The site on this bacterial GIY-YIG domain-containing protein poses a mixed chemical problem. It offers a strand with backbone groups available for pairing, aromatic and aliphatic side chains nearby, and helices rich in lysine and arginine. A binder has to cover the nonpolar surface while leaving the charges either paired or in water.

The target sequence is: MEYGGYTYILTNSRHTVLYIGVTANLAKRLYEHKNYLVPGFTAKYNMHKLVYYERHDRIEDAIRREKQLKGKTRKKKIDLIVSINPKWSDLSVQI

The starting design, an 86-residue minibinder, is: SLDEEIEKEAEELDDLMMKKKIPIPFMESGGKTATPYVIGNLYAIVEINQKTKKAKAFAFKNGKWVEISLEEGIKILKKMIKILKQ

Predicted structure:
Amino acid sequence: MEYGGYTYILTNSRHTVLYIGVTANLAKRLYEHKNYLVPGFTAKYNMHKLVYYERHDRIEDAIRREKQLKGKTRKKKIDLIVSINPKWSDLSVQI
Amino acid sequence: SLDEEIEKEAEELDDLMMKKKIPIPFMESGGKTATPYVIGNLYAIVEINQKTKKAKAFAFKNGKWVEISLEEGIKILKKMIKILKQ
Repeated sequence: MEYGGYTYILTNSRHTVLYIGVTANLAKRLYEHKNYLVPGFTAKYNMHKLVYYERHDRIEDAIRREKQLKGKTRKKKIDLIVSINPKWSDLSVQI
Repeated sequence: SLDEEIEKEAEELDDLMMKKKIPIPFMESGGKTATPYVIGNLYAIVEINQKTKKAKAFAFKNGKWVEISLEEGIKILKKMIKILKQ
């Protein structure tokens, strides 16, 4: 089995900021975000809540998905979140 | 305009990064998209208001992100593109 990847979305408590990223190790990346270990970026925008993720068998497919999401409207990204997480629960408890 | 130029450079950089299978994480808030670029020793954030098409650029200096001119931002992105094209 090839090395997989995750496309994921973080938000702040008020759901006003969305962060979209890719990682091979979602649990480790969430720890890095929560502990401000990613250089300066997440502290500038203050978001830590995981509201969406999807797994891809290949990391390059996760990267392609990330770029697709960059080209979509905020409304389309919100629709995607709501489709699997209508209550905007913090999904990090499942990781 | 400089706003249009930095957006074009950012789009070219995004395309190169995707071809090189380099992730392009981004943030979105209130219709603004902020993309942090890290290529080699170069760091930049490009923020684009998708409604107005106005842009801002930031550099990483002394452990924090500091707003810089669009001219400086464009120069950094062009260096990143050059690095990836080597």

All structures and outcomes here are computed predictions rather than measurements, and real binding may differ.

At the start, the binder's first strand pairs with the target backbone at L18 and I20. The loop leading into it passes target V22, I63 and E66, while binder D14 and D15 form salt bridges with target K70 and K67, respectively. Each trial makes one replacement in the working design, meaning the best variant so far, and is judged against it.

## Trial 1: I22V

Binder I22, in the loop before the first strand, only grazes target I63. With I22V the design ranks lower. The variant cannot be placed on the target with confidence, which so faint a contact does not explain. I22 stays.

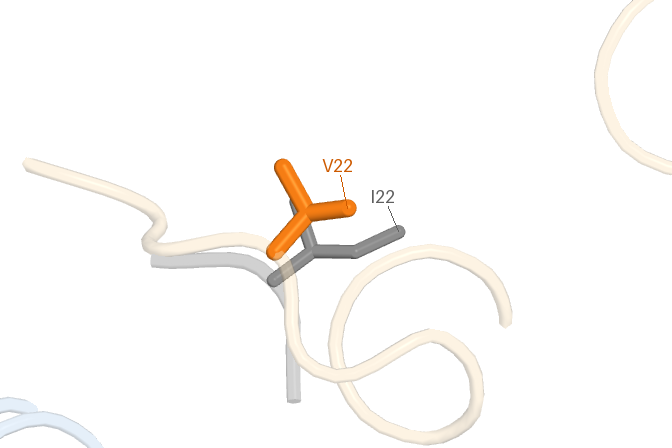
I22V, with no target residue near enough to draw; close-ups show the old side chain in gray, the new one in orange and target residues in blue. Each close-up shows one of several predicted models, with close polar atoms joined by dashes; only those that persist from model to model count as bonds in the text.

## Trial 2: F26V

On the binder's first strand, F26 makes a backbone hydrogen bond with target I20 and rests against target I20, L69, K70 and K77. F26V ranks far worse, and no reliable complex emerges. Valine suits a strand, but probably cannot fill the space that the ring occupies.

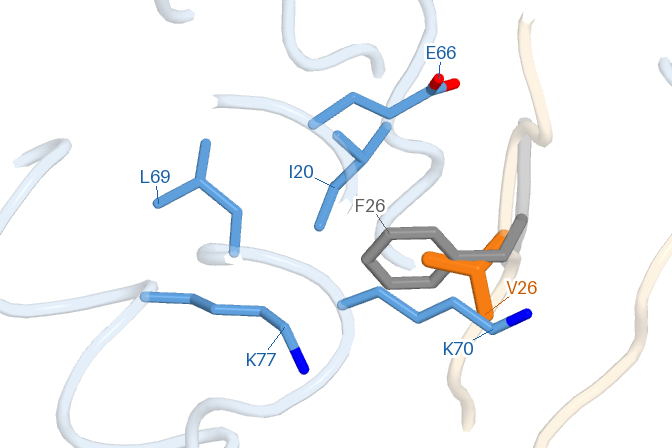
F26V with target I20, E66, L69, K70 and K77.

## Trial 3: F26E

F26E puts a carboxylate in place of the same ring, near target K70 and K77. This ranks lower, and the binder's placement is again uncertain. Any attraction to the lysines apparently fails to make up for the lost aromatic surface, so F26 is kept.

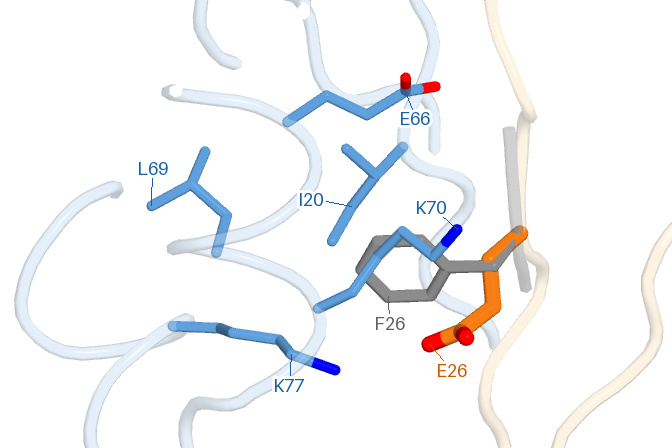
F26E among target I20, E66, L69, K70 and K77.

## Trial 4: T33I

T33, on the binder's second strand, lies at the edge of contact with target K70. The replacement T33I ranks far higher and becomes the working design.

Isoleucine now lies against K70, plausibly because the lysine's methylene chain makes a good hydrophobic partner. Elsewhere, binder A34 meets target F41, and binder W65 contacts target V38 and hydrogen bonds to the backbone of target P39. Binder K21 loses its salt bridge to target E60, binder M27 its contact with target Y19, and binder S29 its hydrogen bond to target T16. The gain may therefore reflect a wider resettling of the interface too.

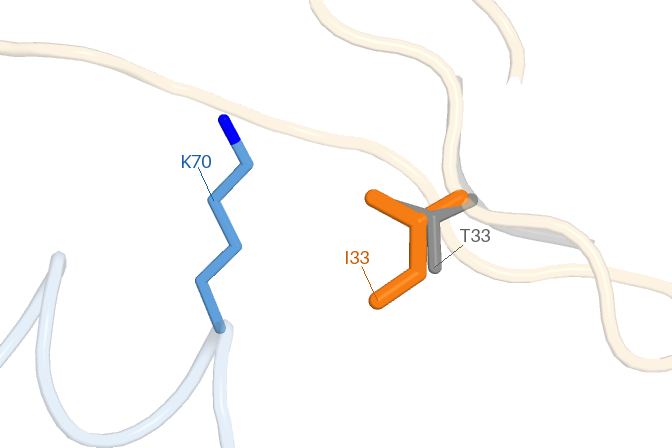
T33I beside target K70.

## Trial 5: A34I

The neighboring binder residue, A34, touches target F41. A34I ranks better and is carried forward. The partner is still F41, so the likely benefit is that a larger aliphatic side chain covers the same ring more fully.

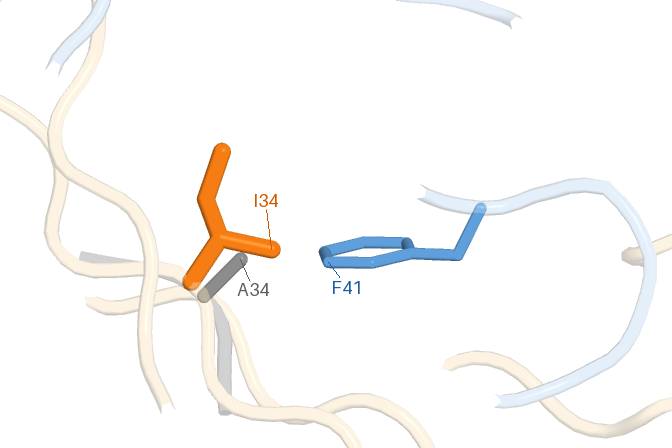
A34I beside target F41.

## Trial 6: I22K

I22K brings a positive charge to the binder loop, where isoleucine brushes target I63. The variant ranks worse and is set aside. Lysine finds no consistent partner. Binder Q50 gains a hydrogen bond to the backbone of target K72, but binder I24 loses its backbone bond to target E66, and binder M18 and S29 part from target R64 and V17. Taken with the valine result, this suggests that isoleucine helps shape the loop.

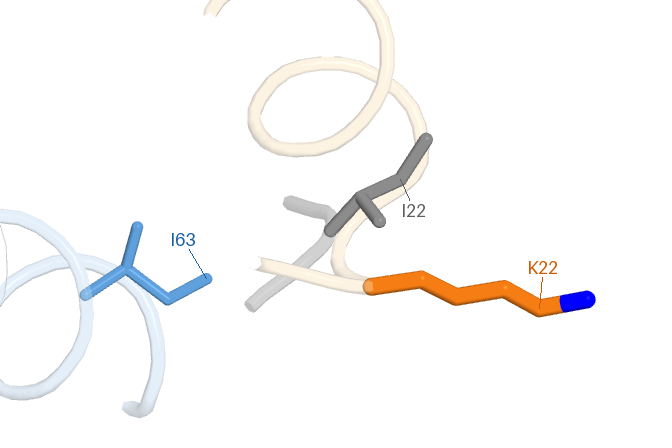
I22K near target I63.

## Trial 7: F60I

F60, on the binder's fourth strand, leans against target P39. F60I leaves the ranking about where it was, and the working design keeps phenylalanine. Isoleucine makes no lasting contact with the target, so the contact between ring and proline seems to contribute little.

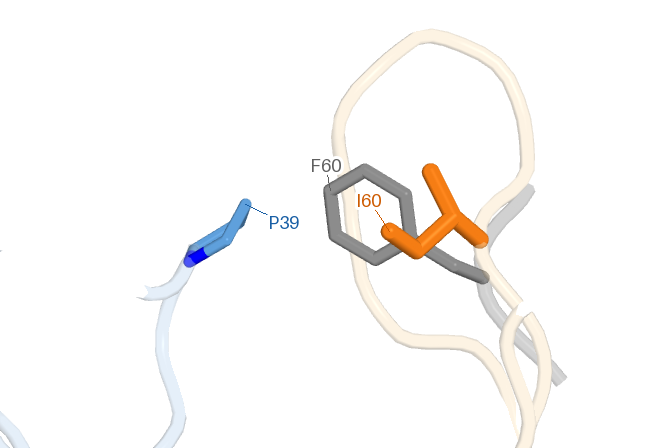
F60I near target P39.

## Trial 8: E28M

Binder E28, on the first strand, pairs with the backbone of target L18, lies along target R74 and forms a salt bridge with target K77. E28M ranks lower, so glutamate stays. Methionine preserves the backbone bond and touches target T73, R74 and K77, but cannot form the salt bridge. In this basic patch, a complementary charge appears to be worth more than added nonpolar contact.

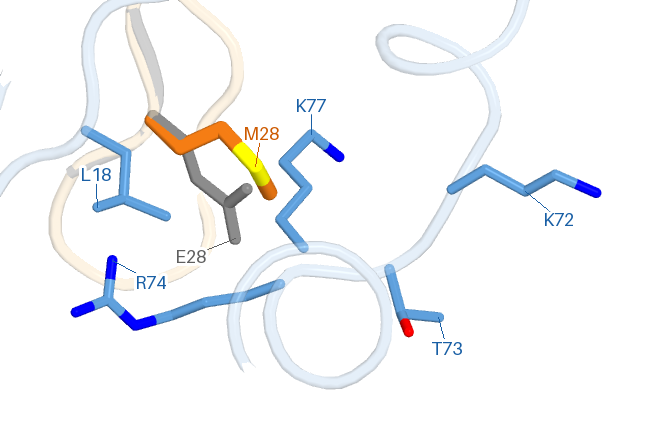
E28M with target L18, K72, T73, R74 and K77.

## Trial 9: F26A

F26A removes the binder ring that now sits among target I20, E66, L69, K70 and K77. The result ranks far lower. Alanine retains the backbone bond to I20, but of the ring's packing partners only K70 remains. New salt bridges from binder E11 and E28 to target K67 and R74 do not compensate, which suggests that strand pairing needs the support of a buried side chain here.

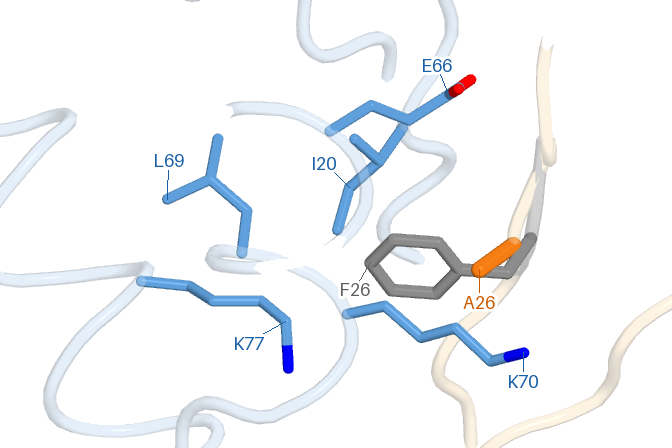
F26A with target I20, E66, L69, K70 and K77.

## Trial 10: I24Q

In the binder loop, I24 hydrogen bonds through its backbone to target E66. With I24Q the design ranks higher, and glutamine joins the working design. The backbone bond persists, and binder D15 now nestles against target K67. Glutamine shows no new contact of its own, so the cause is unclear, though a flexible polar side chain may suit these charged surroundings.

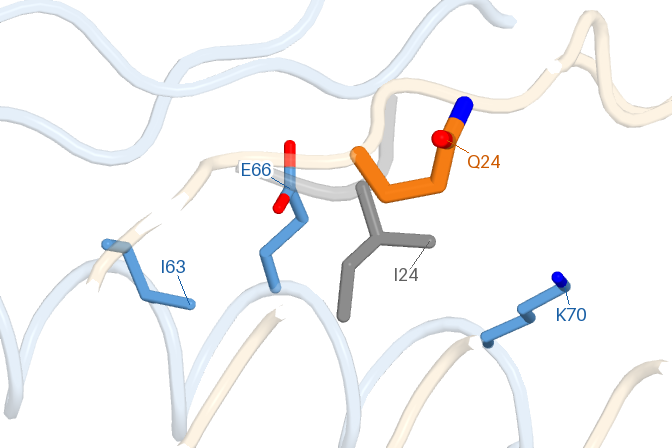
I24Q with target I63, E66 and K70.

## Trial 11: Q24H

Q24H exchanges that glutamine, with its backbone bond to target E66, for histidine. It ranks worse, and Q24 is retained. Histidine only skims E66, with the hydrogen bond gone, and binder D15 loses its close fit against target K67, although binder P25 reaches target Y36. Polarity alone seems insufficient, and the stiffer ring may shift the loop.

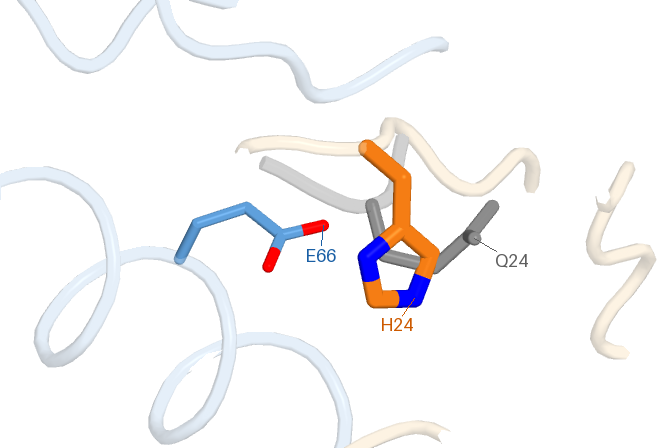
Q24H near target E66.

## Trial 12: M27A

From the binder's first strand, M27 reaches target V17, Y19, F41, Y45 and M47. M27A ranks about the same, and methionine remains. Alanine has only glancing contacts with target L18, Y19, F41 and M47, while binder I34 picks up target Y45 and binder Y43 meets target V38. These neighbors may offset the loss, so a well-connected residue is not necessarily an essential one.

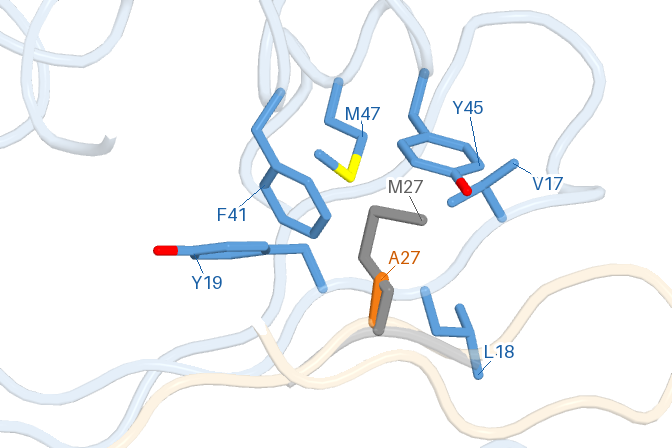
M27A with target V17, L18, Y19, F41, Y45 and M47.

## Trial 13: P23V

P23 in the binder loop sits against target V22 and I63. The replacement P23V ranks lower and is dropped. Valine touches the same residues, but binder Q24 loses its backbone bond to target E66, and binder D15 no longer presses against target K67. Proline's restricted backbone probably holds the loop in a shape that supports those interactions.

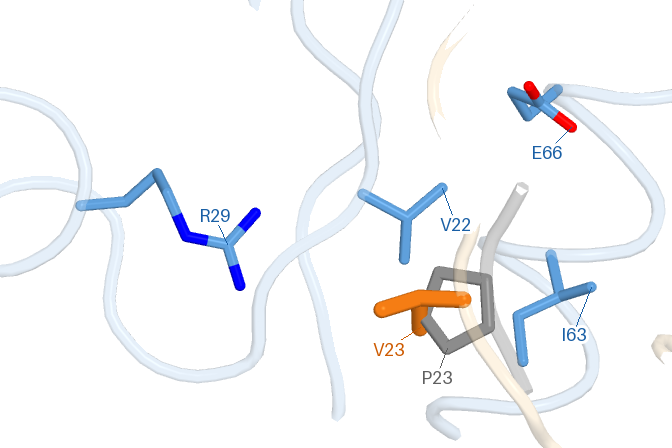
P23V with target V22, R29, I63 and E66.

## Trial 14: F26M

F26M substitutes a flexible hydrophobic chain for the binder ring lodged among target I20, E66, L69, K70 and K77. It ranks far worse. Like alanine, methionine keeps only the backbone bond to I20 and contact with K70. That lysine gains a hydrogen bond with the backbone of binder Q24, but loses its salt bridge to binder D14 and its contact with binder I33. The ring's size and flat shape seem to matter beyond simple hydrophobicity, and F26 stays.

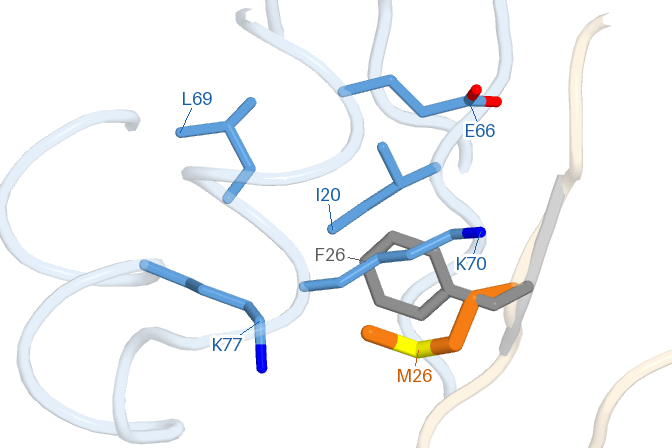
F26M among target I20, E66, L69, K70 and K77.

## Trial 15: I45D

I45, on the binder's third strand, contacts target F41. I45D makes no real difference to the ranking and is not adopted. Aspartate still touches F41, while binder P36 loses target V38. Tolerance of a charge suggests that this position lies at the partly solvated rim of the interface.

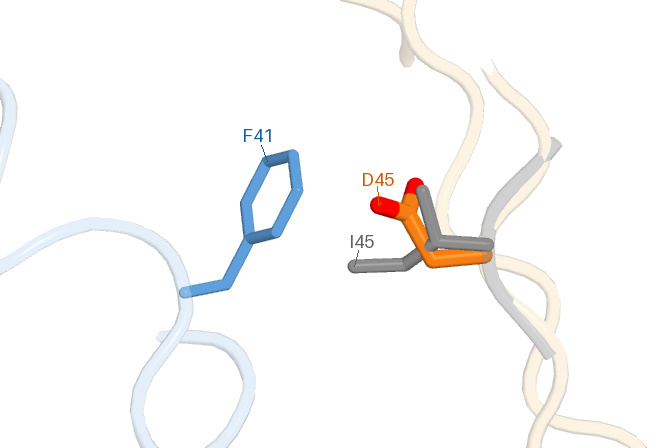
I45D beside target F41.

## Trial 16: S29V

Binder S29, on the first strand, rests on target V17. S29V ranks roughly level with the working design, which keeps serine. Valine reaches target Y45 as well as V17, but binder P36 separates from target V38. The changes may cancel, or each may count for little.

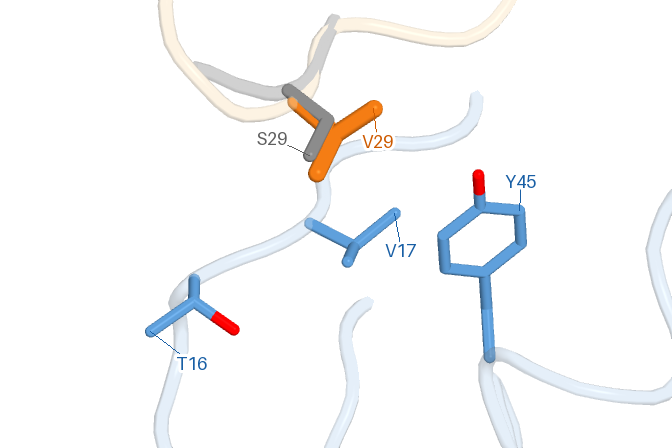
S29V with target T16, V17 and Y45.

## Trial 17: P23L

P23L places a longer side chain where the binder's proline meets target V22 and I63. This variant ranks far lower, so proline stays. There is no dependable bound arrangement from which to read contacts. As with valine, the loop presumably loses its constraint, and leucine's extra bulk may add crowding.

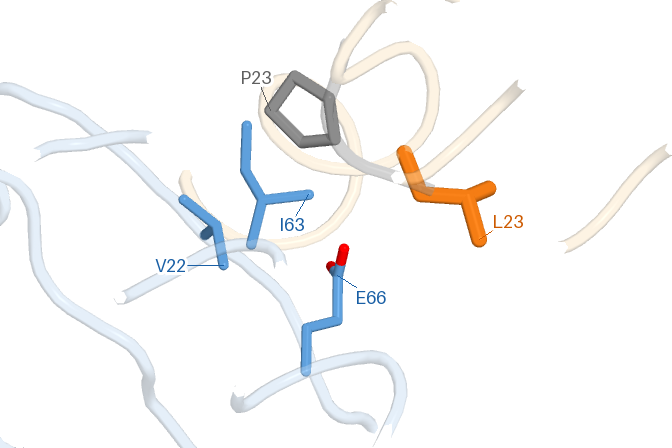
P23L laid onto the earlier design's pose, with target V22, I63 and E66.

## Trial 18: P36M

P36, on the binder's second strand, fits against target V38 and F41. With P36M the design ranks worse, and proline is kept. Methionine makes only marginal contact with F41, and binder W65 loses its hydrogen bond to the backbone of target P39. The compact proline likely seats this face of the binder better than a long, mobile chain does.

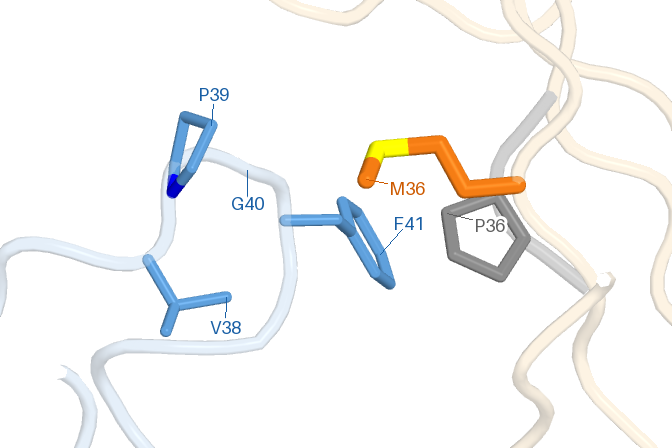
P36M with target V38, P39, G40 and F41.

## The final design and what the target wants

The best design carries T33I, A34I and I24Q, and ranks far higher than the start, with a confidently predicted interface.

Its sequence is: SLDEEIEKEAEELDDLMMKKKIPQPFMESGGKIITPYVIGNLYAIVEINQKTKKAKAFAFKNGKWVEISLEEGIKILKKMIKILKQ

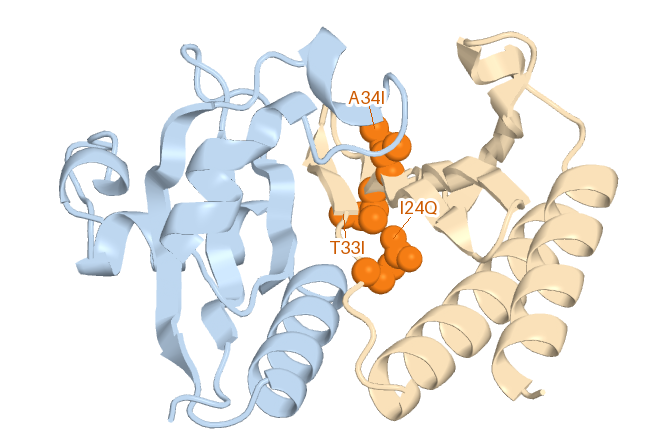
The whole final complex, with the target in pale blue, the binder in pale orange and the side chains that differ from the start as orange spheres.

The predictions favor a binder strand paired with target L18 and I20 and anchored by phenylalanine at binder position 26, with glutamate at 28 to meet target K77. On the binder's second strand, they favor isoleucine at 33 against target K70, isoleucine at 34 against target F41, and a compact proline at 36. Target K70 shows how the site's mixed chemistry can be met: it has nonpolar contact with binder F26 and I33, a salt bridge with binder D14, and hydrogen bonds with binder T35 and Y37. In the binder loop, the preferred residues are isoleucine at 22, proline at 23 and glutamine at 24, whose backbone bonds to target E66.

Binder positions 27, 29, 45 and 60 each tolerate the one replacement tried there. The predictions argue against giving up the ring at 26, trading the charge at 28 for nonpolar contact, replacing the prolines at 23 and 36, or putting valine or lysine at 22 or histidine at 24.